# A nanobody interface with a Chroococcidiopsis transposase

The target was a transposase from Chroococcidiopsis, possibly a single domain of it.

Target sequence: MFIRIKQVKGNSYFYLMESQGVEGKPHPVPKTIAYLGNQKAAISRLKASDYPAKDKLLSQVRAATPSVGKNQGKRGRPKQNPPA

Starting nanobody, numbered sequentially along the chain: QVQLVESGGGSVQAGGSLRLSCAASGNTLYLDGMGWFRQAPGKEREGVAALNAQGGTTYYADSVKGRFTVSLDNAKNTVYLQMNSLKPEDTALYYCAAMYIFRIDDTLEASYYKYWGQGTQVTVSA

Predicted complex (target, then binder):
């Protein structure tokens, strides 16, 4: 399991990833297995989870650099959950 | 902790309808997935329907597609299961379940759901 980050309109959203076997492919392929939301939501969801790797995943989420310019003007509060 | 309470079970003739409710309470912030499971006597528990709270996306077992609809009322922290065109094989104890991290790679896998209700009985007579 590992974290992938997607930038949407200057906001960071966090995805839980896992490499999975796919029929007809020689190697495991990374797949999105969950949407964690923005940094605050991702931290809260991971803390509440029972995943054995949660401390590693939390470190990856916490190490992410916030978007430049957050709280400037009418950028507003980031959405907790991005569109797909 | 999250507590889940099911209601709306009962007896109905085949072809009838029932609506199940599941009220969530406790630490419900960031709950991301809610679902319905069922267990008939002598059978394994099986997934019926699930909902991703983030976008409202719904998932169904093939045996209930087109007959059952899962929905969420965010204001009441309540998930519903509308069951139409009920069949005798739908007879089971129905459980509500929830989790903070919704697994989109296997939406109806019971082992991914952390919180469970007590169950409500649905009985469909021929």
């Amino acid at each position: 399991m590992f974290i992938r980050i997607k930038q949407v309109k200057g906001n960071s959203y966090f995805y839980l990833m896992e490499s999975q076997g796919v029929e007809g492919k020689p190697h495991p392929v990374p797949k999105t297995i969950a949407y964690l939301g923005n940094q605050k939501a991702a931290i809260s969801r991971l803390k509440a989870s029972d995943y054995p790797a949660k401390d590693k995943l939390l470190s990856q989420v916490r190490a992410a650099t916030p978007s430049v310019g957050k709280n400037q003007g009418k950028r507003g509060r980031p959405k907790q959950n991005p569109p797909a | 902790q999250v507590q889940l309470v099911e209601s709306g079970g009962g007896s109905v003739q085949a072809g009838g309808s029932l609506r199940l409710s599941c009220a969530a309470s406790g630490n419900t912030l960031y709950l991301d997935g809610m679902g319905w499971f069922r267990q008939a006597p002598g059978k394994e528990r099986e997934g019926v329907a699930a909902l991703n709270a983030q976008g409202g996306t719904t998932y169904y077992a093939d045996s209930v597609k087109g007959r059952f609809t899962v929905s969420l009322d965010n204001a009441k922290n309540t998930v519903y299961l509308q069951m139409n065109s009920l069949k005798p094989e739908d007879t089971a104890l129905y459980y509500c379940a929830a989790m903070y991290i919704f697994r989109i790679d296997d939406t109806l896998e019971a082992s991914y759901y952390k919180y469970w209700g007590q169950g409500t009985q649905v009985t469909v007579s021929a």

Every structure and binding outcome described here came from computation, and none from experiment.

## The CDR loops and their fringe

The first trial introduced L29E+E109S, in CDR1 and CDR3 respectively, and gave a better predicted binder than the starting nanobody. Leu29 had made no stable contact, whereas Glu29 just reached target Arg77. Position 109 engaged the target neither as glutamate nor as serine. Elsewhere, binder Asp32 stopped packing against target Arg45, and binder Lys114 lost its hydrogen bond to the backbone of target Ala48. An acidic side chain near an arginine may have supplied a useful attraction, although this trial alone could not separate the mutations. Both were carried forward into the parent sequence, the best design available at each step.

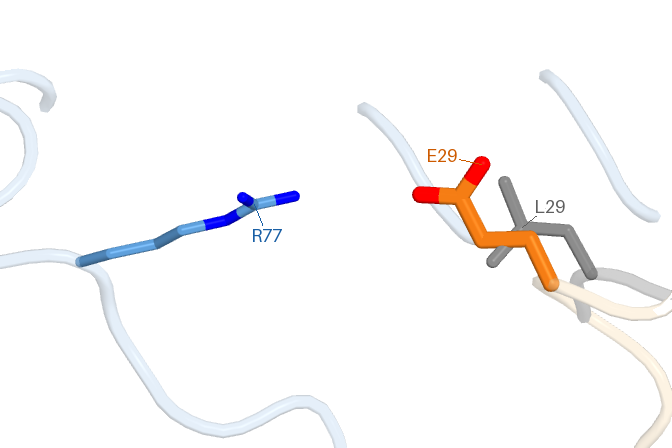
The L29E site is shown with target Arg77, with the old side chain in gray, the new one in orange and the target residue in blue. Only one of the repeated predictions is pictured each time, with dashes for its possible hydrogen bonds; the text goes by what most predictions agree on, which may be fewer bonds.

In the second trial, Q54F+I101P produced a far poorer predicted binder and was discarded. In the parent sequence, Gln54 of CDR2 formed hydrogen bonds to target Arg45 and the backbone of target Tyr35, and rested against target Asn81. Ile101 of CDR3 lay among target Leu36, Arg45, Leu46 and Tyr51. The variant could not be placed reliably on the target, so it offered no new contacts to compare. Phenylalanine lacks the hydrogen-bonding amide of glutamine, and proline restricts the backbone, so either mutation could have been responsible.

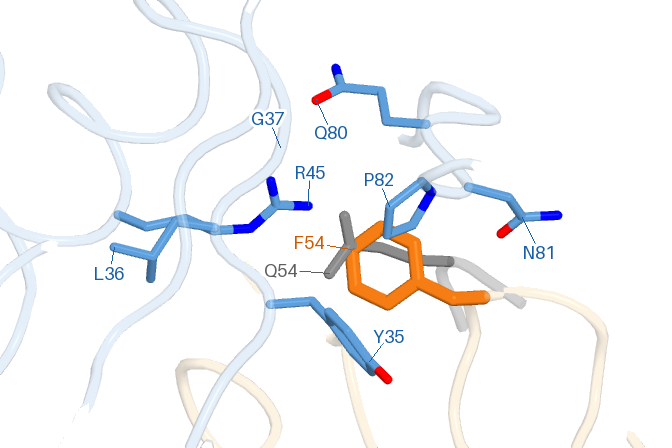
The Q54F site is shown with target residues including Tyr35, Arg45 and Asn81.

The third trial, D106N in CDR3, yielded a predicted binder about equal to the parent sequence, which was retained. Neither aspartate nor asparagine made a lasting contact with the target. The two are nearly identical in shape, so the result suggested that the negative charge here mattered little.

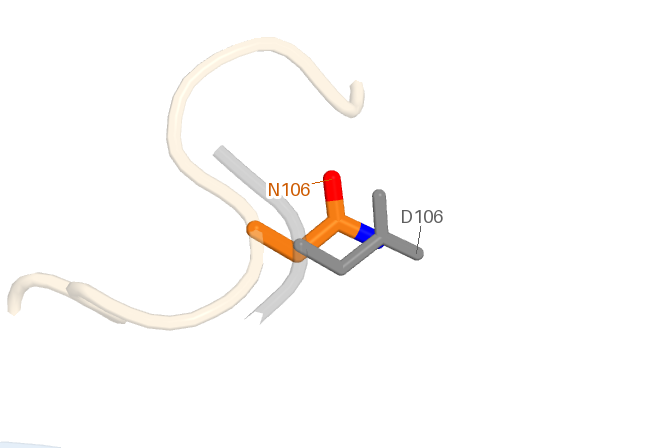
The D106N site is shown, with no target residue near enough to be drawn.

With M99D, also in CDR3, the fourth trial arrived at a better predicted binder, which became the parent sequence. Residue 99 had no stable target contact before or after the mutation. Binder Lys114, however, regained its hydrogen bond to the backbone of target Ala48, while binder Ile101 lost contact with target Leu46, a contact that reappeared in later models. Replacing a hydrophobic side chain with a short acidic one may have altered the loop's conformation or electrostatics, but the direct contacts did not explain the gain.

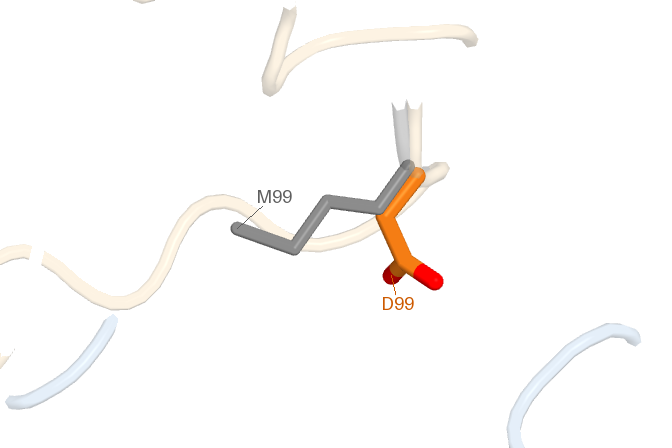
The M99D site is shown without target residues, as none lay close enough.

## CDR2 and the flanks of CDR3

The fifth trial placed N52M in CDR2, and the variant was a better predicted binder. Asn52 had no persistent partner on the target, whereas Met52 packed against Tyr35 on a target strand. Methionine is longer and less polar than asparagine, and its flexible, sulfur-containing side chain sits well against aromatic rings. This packing plausibly outweighed the accompanying loss of the hydrogen bond between binder Gln54 and target Arg45. The mutation joined the parent sequence.

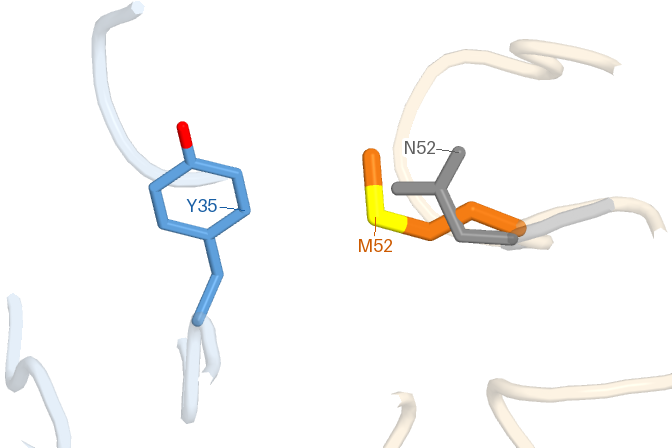
The N52M site is shown beside target Tyr35.

S109E, the sixth trial, restored the original CDR3 glutamate and made the nanobody neither a better nor a poorer predicted binder. Ser109 therefore stayed. Neither residue held a contact with the target. Because the reversal cost essentially nothing, L29E was the likelier source of the gain in the first trial, with the caveat that the surrounding sequence had since changed.

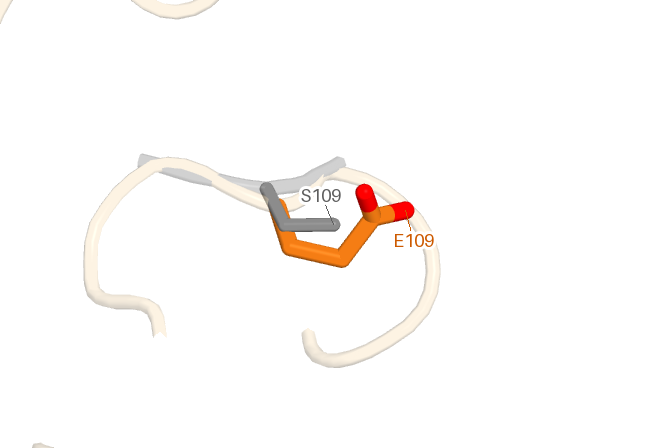
The S109E site is shown, with no target residue within drawing range.

The seventh trial combined D105L+K114N in CDR3, resulting in a poorer predicted binder that was not kept. Asp105 had rested against target Ile33, close to the like charge of target Glu18. Leu105 removed that pairing and packed against target Lys31 and Ile33. Lys114 had formed a salt bridge with target Asp50 and a hydrogen bond to the backbone of target Ala48, but the shorter, neutral Asn114 only brushed those residues. A hydrogen bond that binder Arg103 had by then formed with target Tyr51 also disappeared. The polar losses probably exceeded any benefit from the leucine, although neither mutation was tested alone.

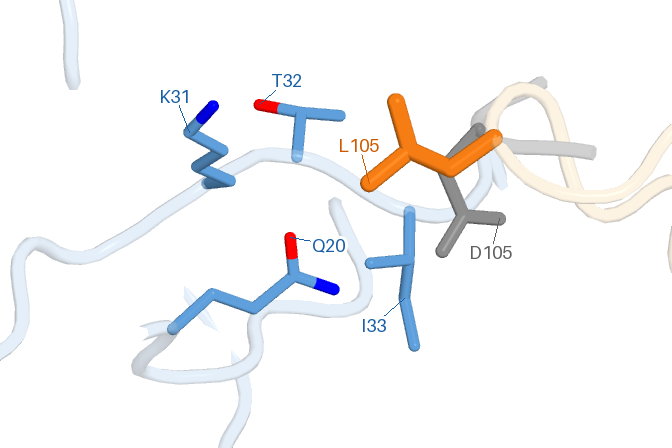
The D105L site is shown with target Gln20, Lys31, Thr32 and Ile33.

In the eighth trial, G55V in CDR2 gave a comparable predicted binder, and the parent sequence was unchanged. Gly55 had only grazed target Asn81, and Val55 made no consistent contact. The position appeared to have room for a branched side chain but to offer it nothing useful to pack against.

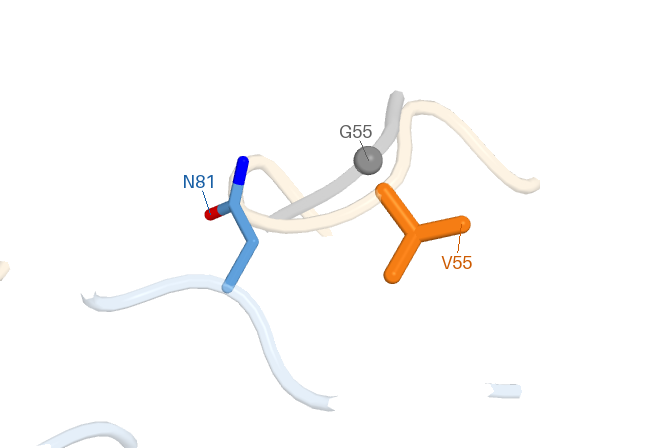
The G55V site is shown with target Asn81.

A poorer predicted binder emerged from the ninth trial, R103F in CDR3, so the arginine was retained. Arg103 had packed against target Ile33 while hydrogen bonding to target Tyr51. Phe103 lay against target Leu16, Ile33 and Tyr51, but could not form that bond. Arginine offers both a nonpolar stem and a polar tip, and this combination seemed to suit the site better than the broader hydrophobic contact of a ring.

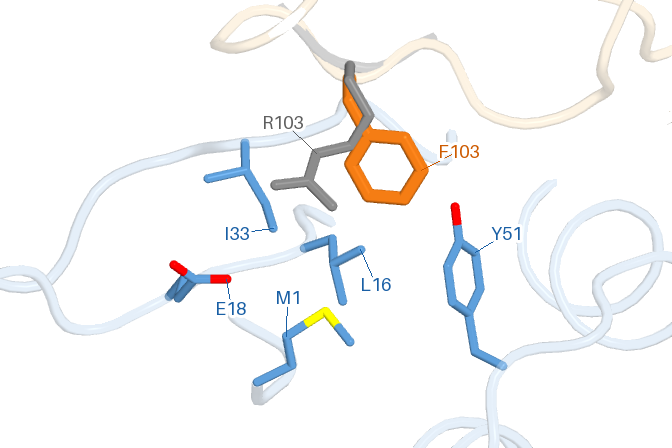
The R103F site is shown with target residues including Leu16, Ile33 and Tyr51.

The tenth trial lengthened an acidic CDR3 side chain through D99E, leaving an essentially equivalent predicted binder. Asp99 remained in the parent sequence. Like aspartate, glutamate made no sustained contact with the target. Read alongside the fourth trial, this suggested that negative charge or polarity at position 99 mattered more than exact length.

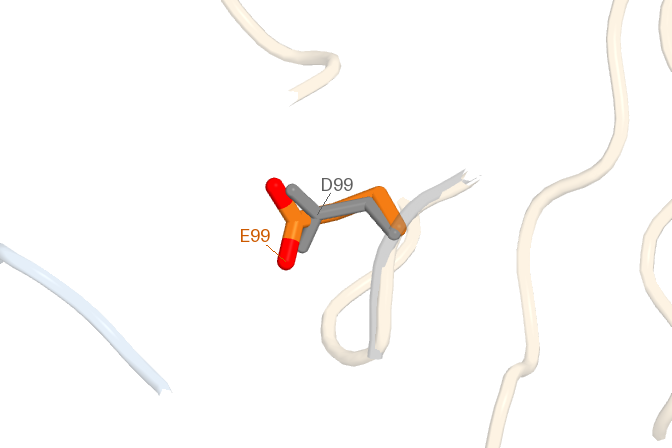
The D99E site is shown, with no target residue close enough to include.

## CDR3 between the target's strand and helix

M52V+I101V, tested in the eleventh trial, made the nanobody a far poorer predicted binder and was rejected. Val52 lost the packing that methionine had made against target Tyr35. Val101 still touched target Leu36, Arg45 and Tyr51, but no longer reached Leu46 in the helix. The hydrogen bond from binder Arg103 to target Tyr51 was lost as well. Both mutations shortened a hydrophobic side chain and probably loosened the fit, though their separate shares of the loss could not be determined.

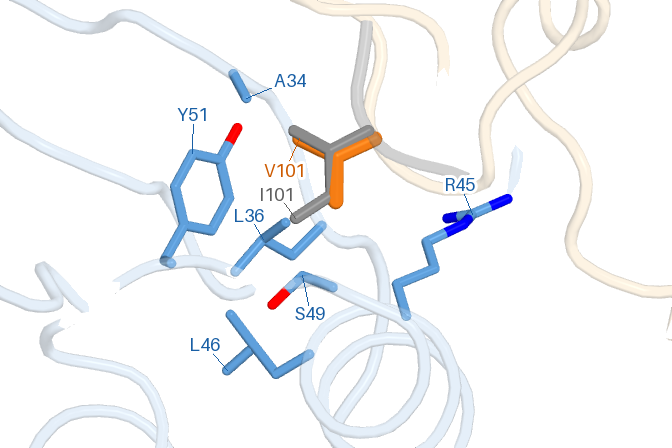
The I101V site is shown with target residues including Leu36, Arg45, Leu46 and Tyr51.

The twelfth trial tested I101F alone, and this too was a far poorer predicted binder than the parent sequence. Phe101 kept the isoleucine's contacts with target Leu36, Arg45, Leu46 and Tyr51 and added target Leu16 and Ser49, while binder Gln54 gained contact with target Pro82. These additions did not account for the decline. One possibility was that the large, flat ring fitted the space between strand and helix less well, touching more of the target at the price of strain. Ile101 was kept.

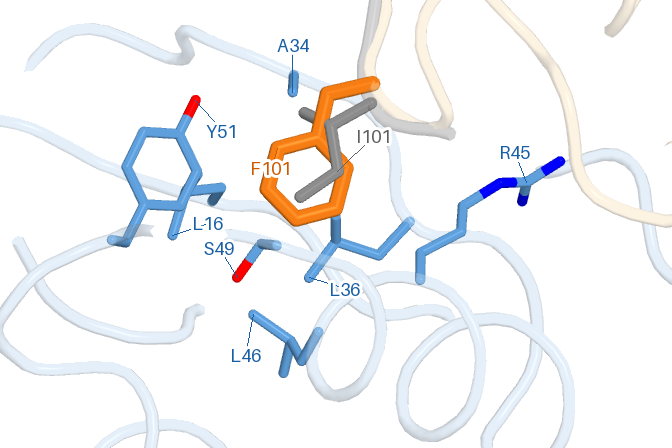
The I101F site is shown among target residues including Leu16, Leu36, Leu46, Ser49 and Tyr51.

In the thirteenth trial, I101M+D105F led to a much poorer predicted binder, which was set aside. Ile101 had occupied its largely hydrophobic site and Asp105 had lain against target Ile33, but no dependable binding arrangement emerged for the variant. The cause therefore remained unresolved between the flexible methionine and the bulky phenylalanine. The result was nevertheless consistent with a preference for the shape of isoleucine at position 101.

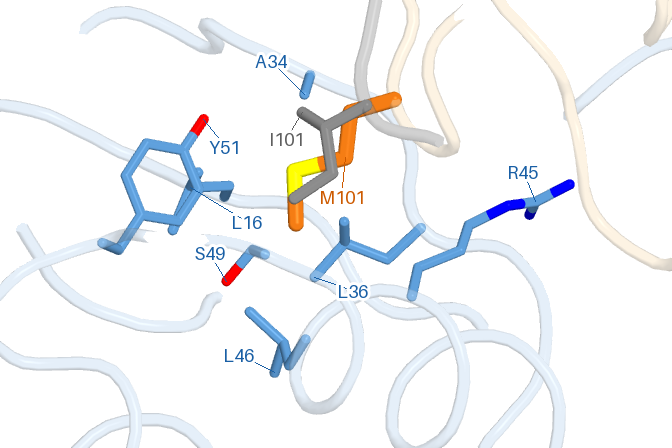
The I101M site is shown with target residues including Leu36, Arg45, Leu46 and Tyr51.

## Around target Tyr35 and Arg45

The fourteenth trial, D32Y+F102L, spanned CDR1 and CDR3 and returned a far poorer predicted binder. Asp32 had only skimmed target Tyr35 and Arg45, whereas Tyr32 packed against both and against target Asn81. Phe102 had made marginal contact with target Ile33 and Ala34, and Leu102 did likewise while also brushing Tyr35. Binder Gln54 exchanged its hydrogen bond to the backbone of target Tyr35 for one to target Asn81, and binder Arg103 lost its bond to target Tyr51. The larger tyrosine may have displaced Gln54, or the leucine may have supported CDR3 less well. Neither mutation was adopted.

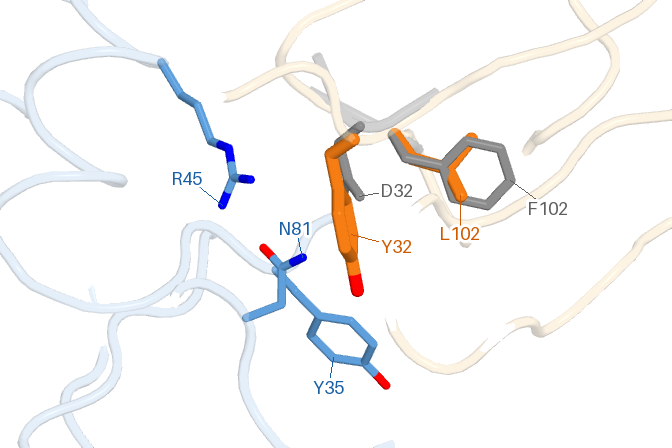
The D32Y+F102L mutations are shown with target Tyr35, Arg45 and Asn81.

The variant of the fifteenth trial, G55A+F102V, was a poorer predicted binder and did not replace the parent sequence. Where Gly55 had lightly touched target Asn81, Ala55 packed against target Tyr35, and binder Met52 lost its own contact with that residue. Binder Gln54 came to lie against target Tyr35, Leu36 and Gly37 but gave up its bond to the Tyr35 backbone. Val102 kept only faint contacts with target Ile33 and Ala34, and the bond between binder Arg103 and target Tyr51 was again absent. Since valine had been tolerated at position 55, suspicion fell on the removal of Phe102, although alanine could have rearranged CDR2 in its own way.

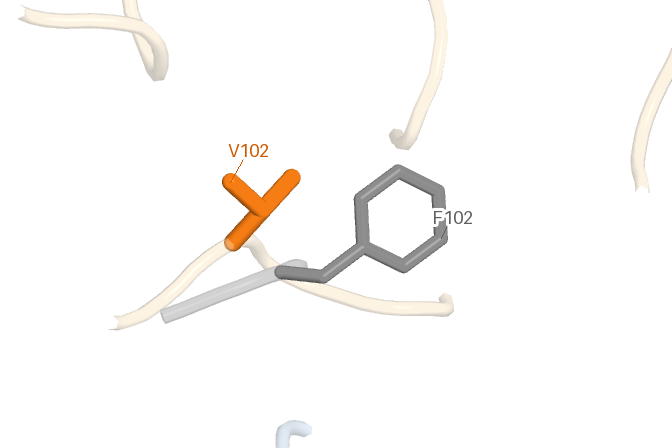
The F102V site is shown, with no target residue near enough to appear.

The sixteenth trial introduced Y100Q in CDR3 and gave a far poorer predicted binder, so the tyrosine was retained. Like Tyr100, Gln100 made a backbone hydrogen bond to target Arg45 and packed against target Arg45 and Ala48. The visible difference lay elsewhere, in the loss of the salt bridge between binder Lys114 and target Asp50. The aromatic ring may have provided a broader, more rigid surface against the helix and helped to position Lys114.

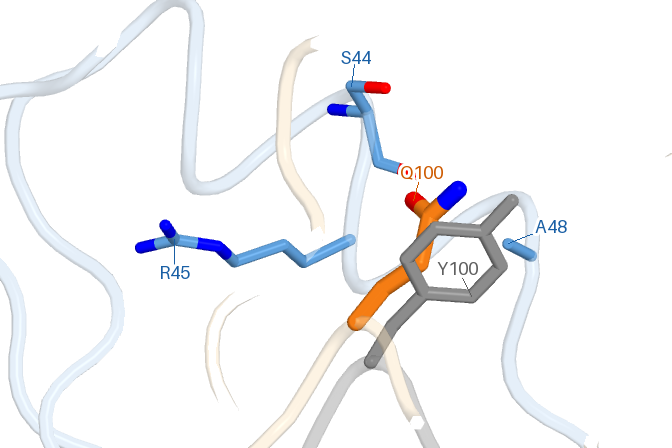
The Y100Q site is shown with target Ser44, Arg45 and Ala48.

## The interface as a whole

The best design was the parent sequence established in the fifth trial, carrying L29E+N52M+M99D+E109S. It was a far better predicted binder than the starting nanobody, and its interface was modelled with confidence.

Final sequence: QVQLVESGGGSVQAGGSLRLSCAASGNTEYLDGMGWFRQAPGKEREGVAALMAQGGTTYYADSVKGRFTVSLDNAKNTVYLQMNSLKPEDTALYYCAADYIFRIDDTLSASYYKYWGQGTQVTVSA

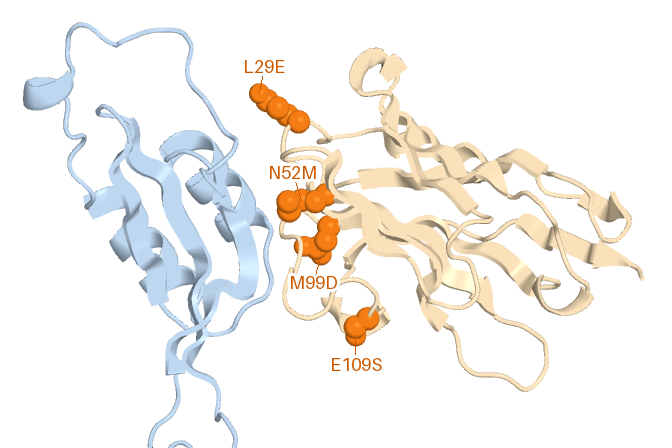
The whole final complex is shown with the target in pale blue, the binder in pale orange and the side chains that differ from the start as orange spheres.

The predictions favored a binder whose CDR3 bridged the target's strand and helix. They preferred tyrosine at position 100 against target Arg45 and Ala48, isoleucine at 101 among target Leu36, Leu46 and Tyr51, and arginine at 103 to hydrogen bond with target Tyr51. Lysine at 114, paired with target Asp50, and phenylalanine at 102 also appeared worth preserving, as did Gln54 with its bond to the target backbone, though these were changed only in combinations. Binder Tyr30 lay against the helix and binder Ile104 paired backbone to backbone with target Ile33, but neither was varied.

The predicted gains came from around this core: methionine at 52 to reach target Tyr35, an acidic residue at 99, and probably glutamate at 29 near target Arg77. Binder positions 55, 106 and 109 tolerated the single mutations tried. The predictions argued against replacing Ile101 or Tyr100, and against trading established hydrogen bonds or the salt bridge for additional hydrophobic contact.